User: My starting design is an 82-residue minibinder against a nuclear transport factor 2 family protein from Alphaproteobacteria.

Binder: DNYLSKKDMADMAMTMAMATMKEALEKARKKKKKNGENPDEVDEEVIEEIFDKAERIFKDMAPENSEDLMKEFKKRFEKVMQ

Target: MRLIRTLTASLTAAVVFSTAALAGPAENAAGRFFERYDAQDVDGMVELFAEGASVHYVPFGPPGSLEEVGVAGWRGLIDAFPDLSNDVRSIRETADGRFAYVDVDISGTQAKDAFGIENQGRSYDVRHLFVVGIDEEGLITEMTAFWDNATWFRQLGRTDLTAGE

Modelled complex:
């Protein structure tokens, strides 16, 4: 009498590890910037920057310093649009962790004449792209912002894009 | 590269300089109140910093107009301090 051994070795444990993606250093810096900007905490925004950082709001003109383009720009925007609000859609970080790309809607209602725009009490809501670069310590060294400035002017009631030439 | 007019750049620079002045004056007033001092008195160092920052903004954004912008800024500062 032969014993029949039936070996069924098919215990396959596929363990799928679900891990939340960890935010990298450039994503963290960009996220903190928009949290503080939405809180209108300009001093707190400045703390995120390295000494000598460059800021470039492309539709506003050439790049400049954190103080003269960044801080002055943010204070000017908050003063003109006291309800300014950021709605971050996504933040994408480069593989080396040195840059973040922020897709964000920025909105506000005009409260005074500003930026060459006569106050009509209009609101804007315009999509922006920010490119945020950091140093090895995670401090922002450069920030560049792009948006459709013709749409921004149009929403605020200015339709002449060449005035003052 | 920049399709904004020289007037647009000057208007943006003045907007930024005025907001910077407003914030500096508000911070100085709060500090004076906290210290039990007269909040309506502004130290000369604060005034110098306000004008230094405005000059840098005007030179960066509207260099051809910076002298005229500084003259206008002084007029607006004087009205604010009245």
């Amino acid at each position: 009498m032969r014993l029949i051994r039936t070996l069924t070795a098919s215990l396959t444990a596929a363990v799928v590890f679900s891990t939340a993606a960890l935010a990298g250093p450039a994503e963290n810096a960009a996220g903190r910037f928009f949290e503080r900007y939405d809180a209108q905490d300009v001093d707190g925004m400045v703390e995120l920057f390295a000494e000598g950082a460059s800021v470039h709001y492309v539709p506003f003109g050439p790049p400049g310093s954190l103080e003269e383009v960044g801080v002055a720009g943010w204070r000017g925007l908050i003063d003109a649009f006291p309800d300014l609000s950021n709605d971050v859609r996504s933040i994408r970080e480069t593989a080396d962790g040195r840059f973040a790309y922020v897709d964000v809607d920025i909105s506000g209602t005009q409260a005074k004449d500003a930026f060459g725009i006569e106050n009509q009490g209009r609101s804007y809501d315009v999509r922006h792209l920010f490119v945020v670069g950091i140093d090895e310590e995670g401090l922002i060294t450069e920030m560049t912002a792009f948006w459709d400035n013709a749409t921004w002017f149009r929403q605020l009631g200015r339709t002449d894009l060449t005035a003052g030439e | 590269d920049n399709y904004l007019s020289k007037k647009d750049m000057a208007d943006m620079a003045m907007t930024m300089a005025m907001a910077t002045m407003k914030e500096a004056l508000e911070k100085a007033r709060k500090k004076k109140k906290k210290n039990g001092e007269n909040p309506d008195e502004v130290d000369e160092e604060v005034i110098e910093e306000i004008f230094d920052k405005a000059e840098r903004i005007f030179k960066d954004m509207a260099p051809e107009n910076s002298e005229d912008l500084m003259k206008e800024f002084k007029k607006r500062f004087e009205k604010v301090m009245q």

How does it sit?

Expert: The structures and binding effects here all come from computational predictions, not measurements. The binder's first helix supplies most of the interface. Its Met9, Met12 and Thr15, with Leu4 in the preceding loop, cover a hydrophobic patch around target Phe60, Phe115 and Phe153, while its Met16 lies against target Ala72 and Gly73. Binder Asp8, Lys22, Glu23 and Lys27 form salt bridges with target Arg158, Asp79, Arg75 and Asp43, respectively. The second helix runs past target Glu67 and Glu68.

User: How would Lys27Met change the binder's engagement with the target?

Expert: It weakens predicted engagement. This first-helix lysine pairs with target Asp43, despite the positive Arg75 nearby. Methionine cannot form that bridge, a plausible cause, though the mutant's placement is uncertain.

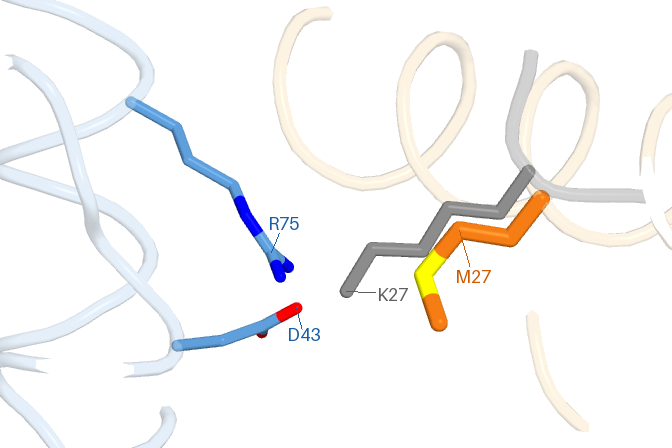
Lys27Met beside target Asp43 and Arg75, with the old side chain gray, the new one orange and target residues blue. These views use one predicted model apiece and draw its polar contacts as dashes; the description keeps to bonds found in a majority of the models.

User: What is the net effect of Arg56Tyr?

Expert: A net loss in computed binding. The second-helix arginine lies against target Glu68 and forms a salt bridge with it. Tyrosine is neutral and bulky, but without a reliable pose it is unclear which property matters.

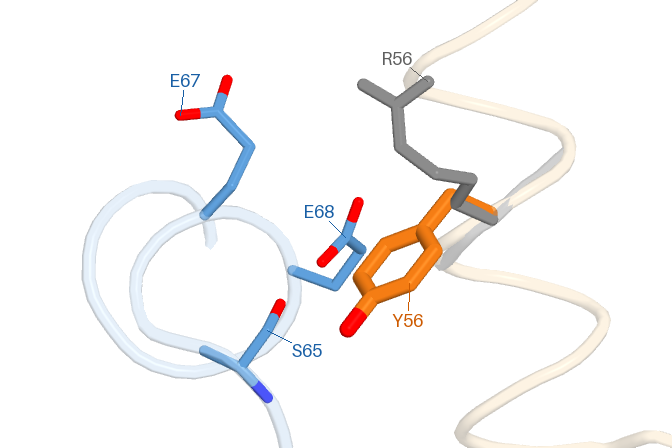
Arg56Tyr overlaid on the earlier pose, near target Ser65, Glu67 and Glu68.

User: Which binds more tightly, the Ala19Gly mutant or the parent sequence?

Expert: The parent sequence is predicted to. Binder Ala19 rests against target Arg75. Glycine removes the methyl group and may loosen the first helix, although the mutant's contacts are unresolved.

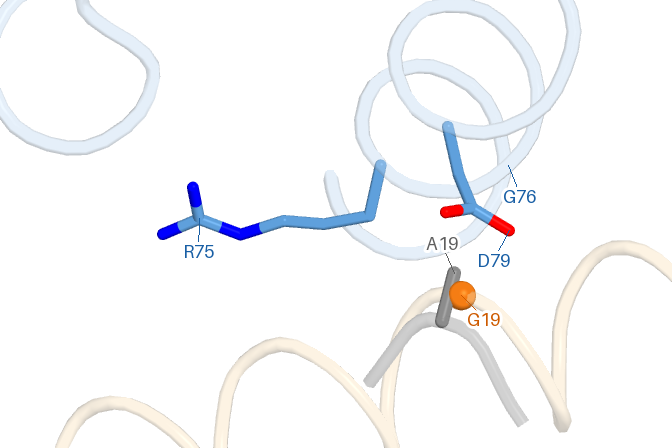
Ala19Gly with target Arg75, Gly76 and Asp79.

User: Would the Met12Lys mutant lose grip?

Expert: Yes, its grip is expected to loosen. Methionine nestles among target Phe60, Phe115 and Phe153. No dependable pose emerges with lysine, probably because burying a charge among those rings is costly.

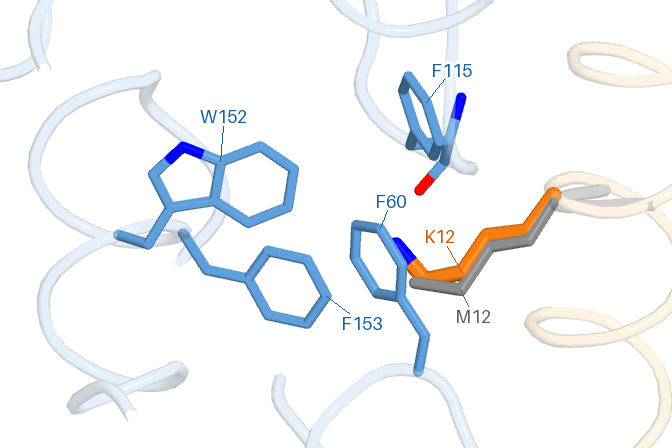
Met12Lys overlaid on the earlier pose, with target Phe60, Phe115, Trp152 and Phe153.

User: Is binding impaired by Asp11Pro?

Expert: Yes, predicted binding is impaired. Binder Asp11 touches target Gly116. The mutant cannot be placed with confidence; proline lacks a backbone hydrogen-bond donor and may distort the first helix.

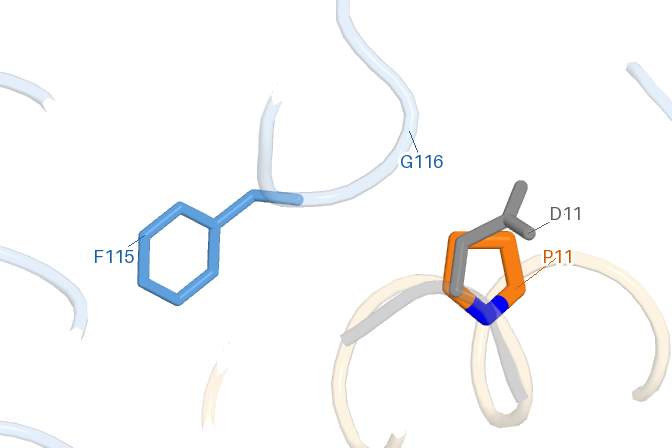
Asp11Pro beside target Phe115 and Gly116.

User: How would Asp1Ser change engagement?

Expert: It strengthens modelled engagement, so this mutant becomes the parent sequence. Neither residue at the binder's tip keeps a consistent contact with the target, so direct contacts don't explain the gain.

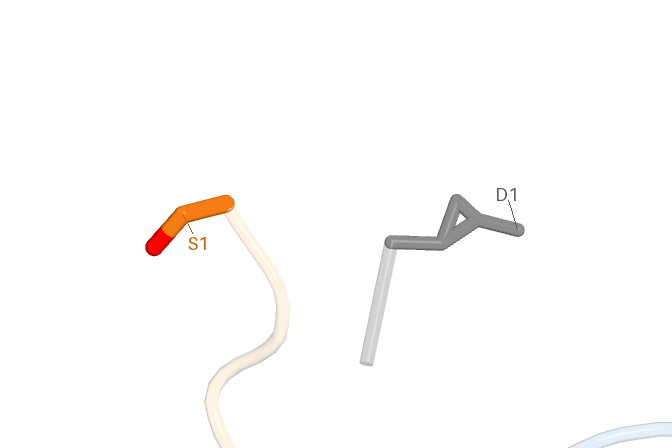
Asp1Ser, with the old binder overlaid on the new pose and no target residue close enough to draw.

User: With Ser1 in place, what is the net effect of Leu4Phe?

Expert: A large predicted loss. In this parent sequence, the loop leucine touches target Pro59, Phe60 and Phe153. Phenylalanine keeps those and adds Asn149, while binder Met16 trades target Phe60 for Val69. The larger ring may disturb neighbouring packing, so an added contact need not help.

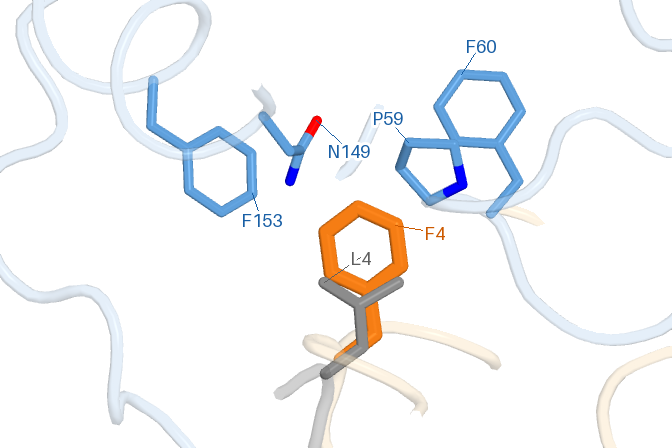
Leu4Phe among target Pro59, Phe60, Asn149 and Phe153.

User: Which holds more tightly, Met16Arg or the parent sequence?

Expert: The parent sequence, by a wide computed margin. Its Met16 lies against target Phe60, Ala72, Gly73 and Phe115. Arginine's charge probably suits this nonpolar site poorly, though the mutant's arrangement is uncertain.

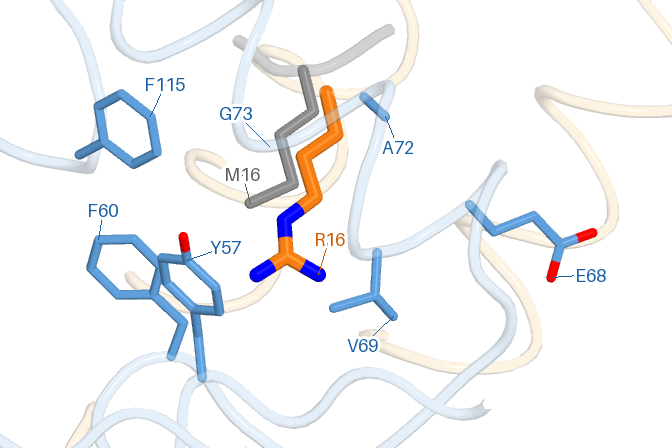
Met16Arg with target residues including Phe60, Ala72, Gly73 and Phe115.

User: Would the Arg56His mutant lose grip?

Expert: No, its predicted grip stays about the same, and the parent sequence keeps arginine. Histidine gives up the salt bridge and only grazes target Glu68, while binder Ala19 gains contact with target Asp79. The bridge therefore looks dispensable, and its loss alone is unlikely to explain the tyrosine result.

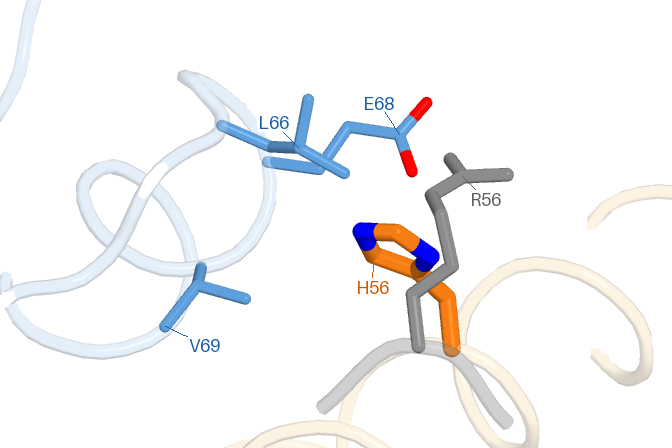
Arg56His near target Leu66, Glu68 and Val69.

User: Does Ile57Tyr impair binding?

Expert: Yes, according to the prediction. Both side chains reach from the second helix to target Glu68 and Ala72, but binder Met16 loses touch with target Phe60. Tyrosine's bulk may shift the packing without gaining a new partner.

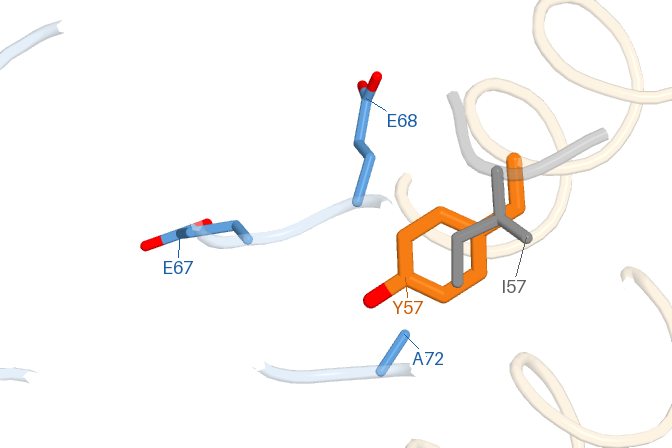
Ile57Tyr beside target Glu67, Glu68 and Ala72.

User: What would Met12Gly do to engagement?

Expert: It greatly weakens predicted engagement. Glycine removes the side chain that meets target Phe60 and Phe115, and no trustworthy pose remains. Together with the lysine result, this suggests the position needs hydrophobic bulk.

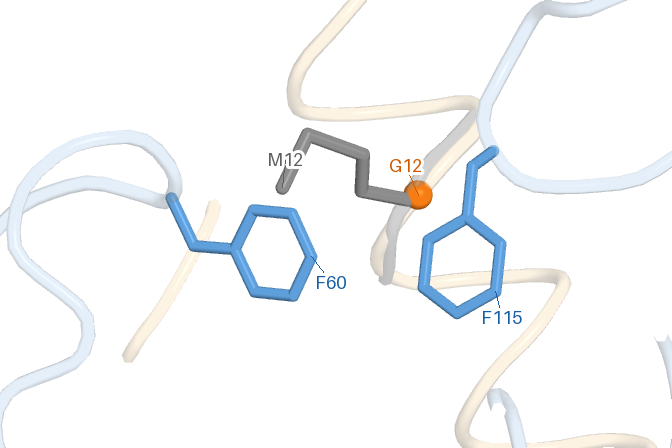
Met12Gly overlaid on the earlier pose, with target Phe60 and Phe115.

User: What is the net effect of the Lys22Val mutation?

Expert: A large loss in computed binding. Lysine bridges to target Asp79, although target Lys112 is close. The mutant's contacts are uncertain, but valine lacks the charge and favors helices less, and either could contribute.

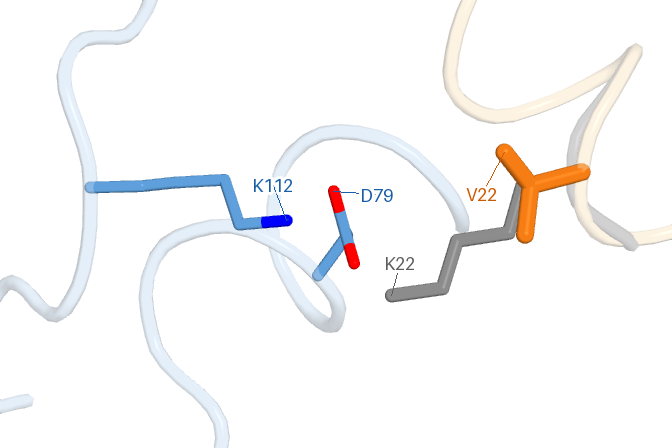
Lys22Val overlaid on the earlier pose, near target Asp79 and Lys112.

User: Between Thr15Met and the parent sequence, which binds more tightly?

Expert: The prediction strongly favors the parent sequence. Threonine fits against target Ala114 and Phe115 and hydrogen-bonds to the latter's backbone. Methionine lacks the hydroxyl and may be too long here, though there is no reliable pose to confirm that.

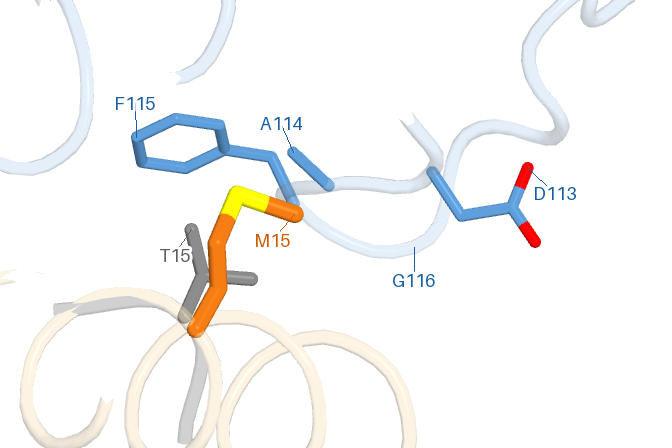
Thr15Met overlaid on the earlier pose, along target Asp113 to Gly116.

User: Would Lys27Asn loosen the binder's grip?

Expert: Yes, its modelled grip loosens. The bridge to target Asp43 goes and asparagine finds no lasting partner, although binder Asp60 now touches target Glu68. Both neutral replacements fare worse, suggesting that lysine's charge matters.

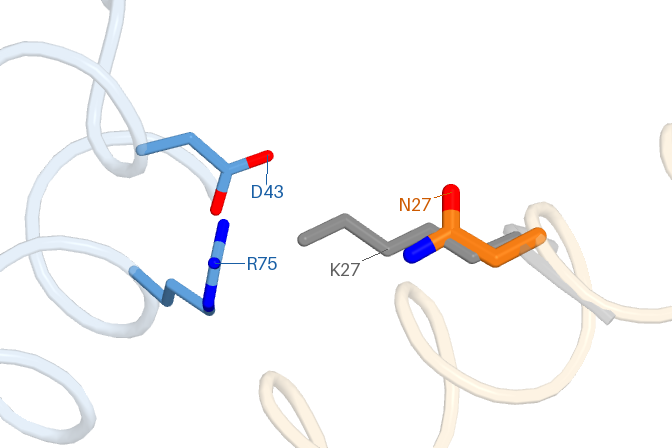
Lys27Asn with target Asp43 and Arg75.

User: Is binding impaired by Met16Ile?

Expert: Yes, predicted binding is severely impaired. Methionine's fit against target Phe60, Ala72, Gly73 and Phe115 gives way to an uncertain placement. Since isoleucine and arginine both fare badly, the site seems to want a side chain that is flexible as well as nonpolar.

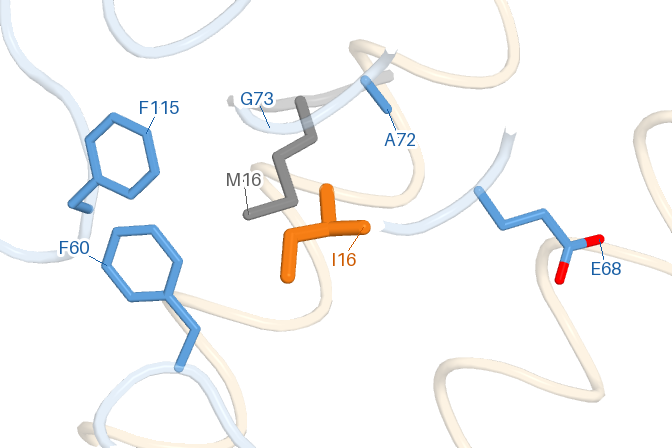
Met16Ile among target Phe60, Glu68, Ala72, Gly73 and Phe115.

User: How would Asp60His alter engagement?

Expert: It greatly strengthens predicted engagement and joins Ser1 in the parent sequence. The second-helix aspartate sits near the similarly negative target Glu68. Histidine hydrogen-bonds to the backbone of target Pro62 and rests against Pro62 and Val69. Relieved repulsion and new contacts probably both help, even though binder Met16 loses contact with target Phe60.

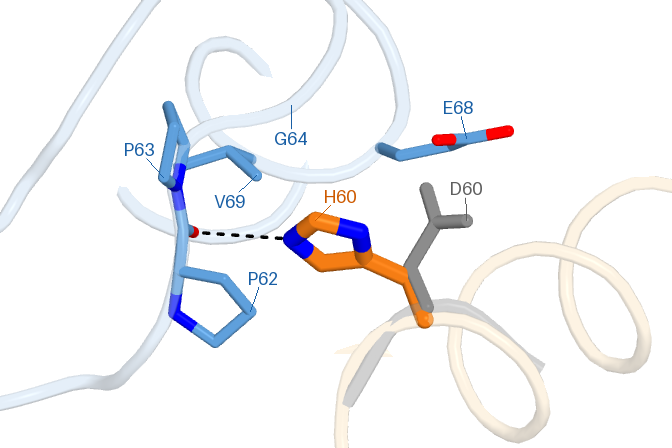
Asp60His with target residues including Pro62, Glu68 and Val69.

User: What is the net effect of adding Met61Phe?

Expert: A net gain in computed binding, and the mutation is kept. This second-helix methionine only brushes target Phe60, whereas phenylalanine settles against target Val69, and binder Met16 regains target Phe60. The rigid ring plausibly fills out the hydrophobic interface.

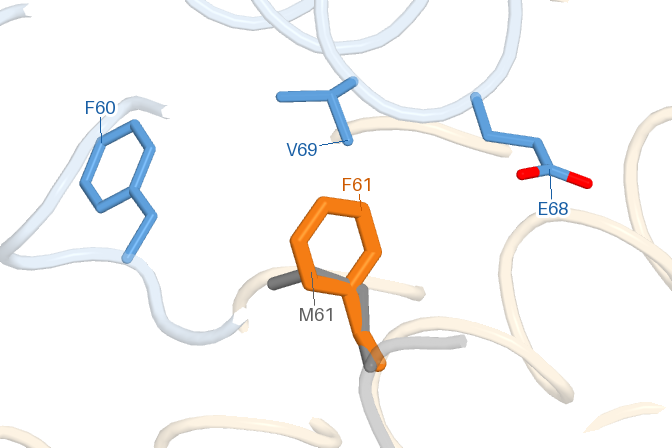
Met61Phe near target Phe60, Glu68 and Val69.

User: Which design ranks best overall?

Expert: The one carrying Asp1Ser, Asp60His and Met61Phe. Its predicted binding is far better than the starting design's, and its interface is modelled with confidence.

Sequence: SNYLSKKDMADMAMTMAMATMKEALEKARKKKKKNGENPDEVDEEVIEEIFDKAERIFKHFAPENSEDLMKEFKKRFEKVMQ

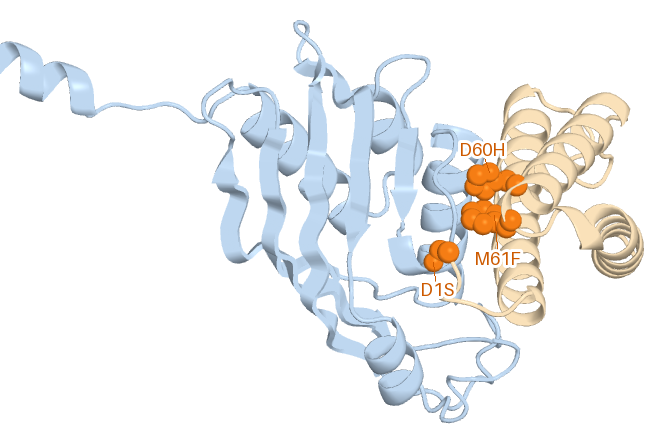
The final complex, with the target pale blue, the binder pale orange and side chains that differ from the start as orange spheres.

User: What does this target want from a binder?

Expert: The predictions favor a closely fitted nonpolar center, with binder Leu4, Met12 and Met16 covering the target's phenylalanine patch. Along the first helix, they favor a small hydrogen-bonding Thr15 against target Phe115, Ala19 against target Arg75, and positive Lys22 and Lys27 facing target Asp79 and Asp43.

On the second helix, they prefer Ile57 to tyrosine, with His60 reaching the backbone of target Pro62 and Phe61 against target Val69. Binder position 56 accepts arginine or histidine but fares worse with tyrosine, and Ser1 helps for no evident reason.

They argue against putting charge in the nonpolar center, a larger ring at binder position 4, a branched residue at 16, glycine or proline on the first helix's binding face, or an acid at binder position 60 beside target Glu68.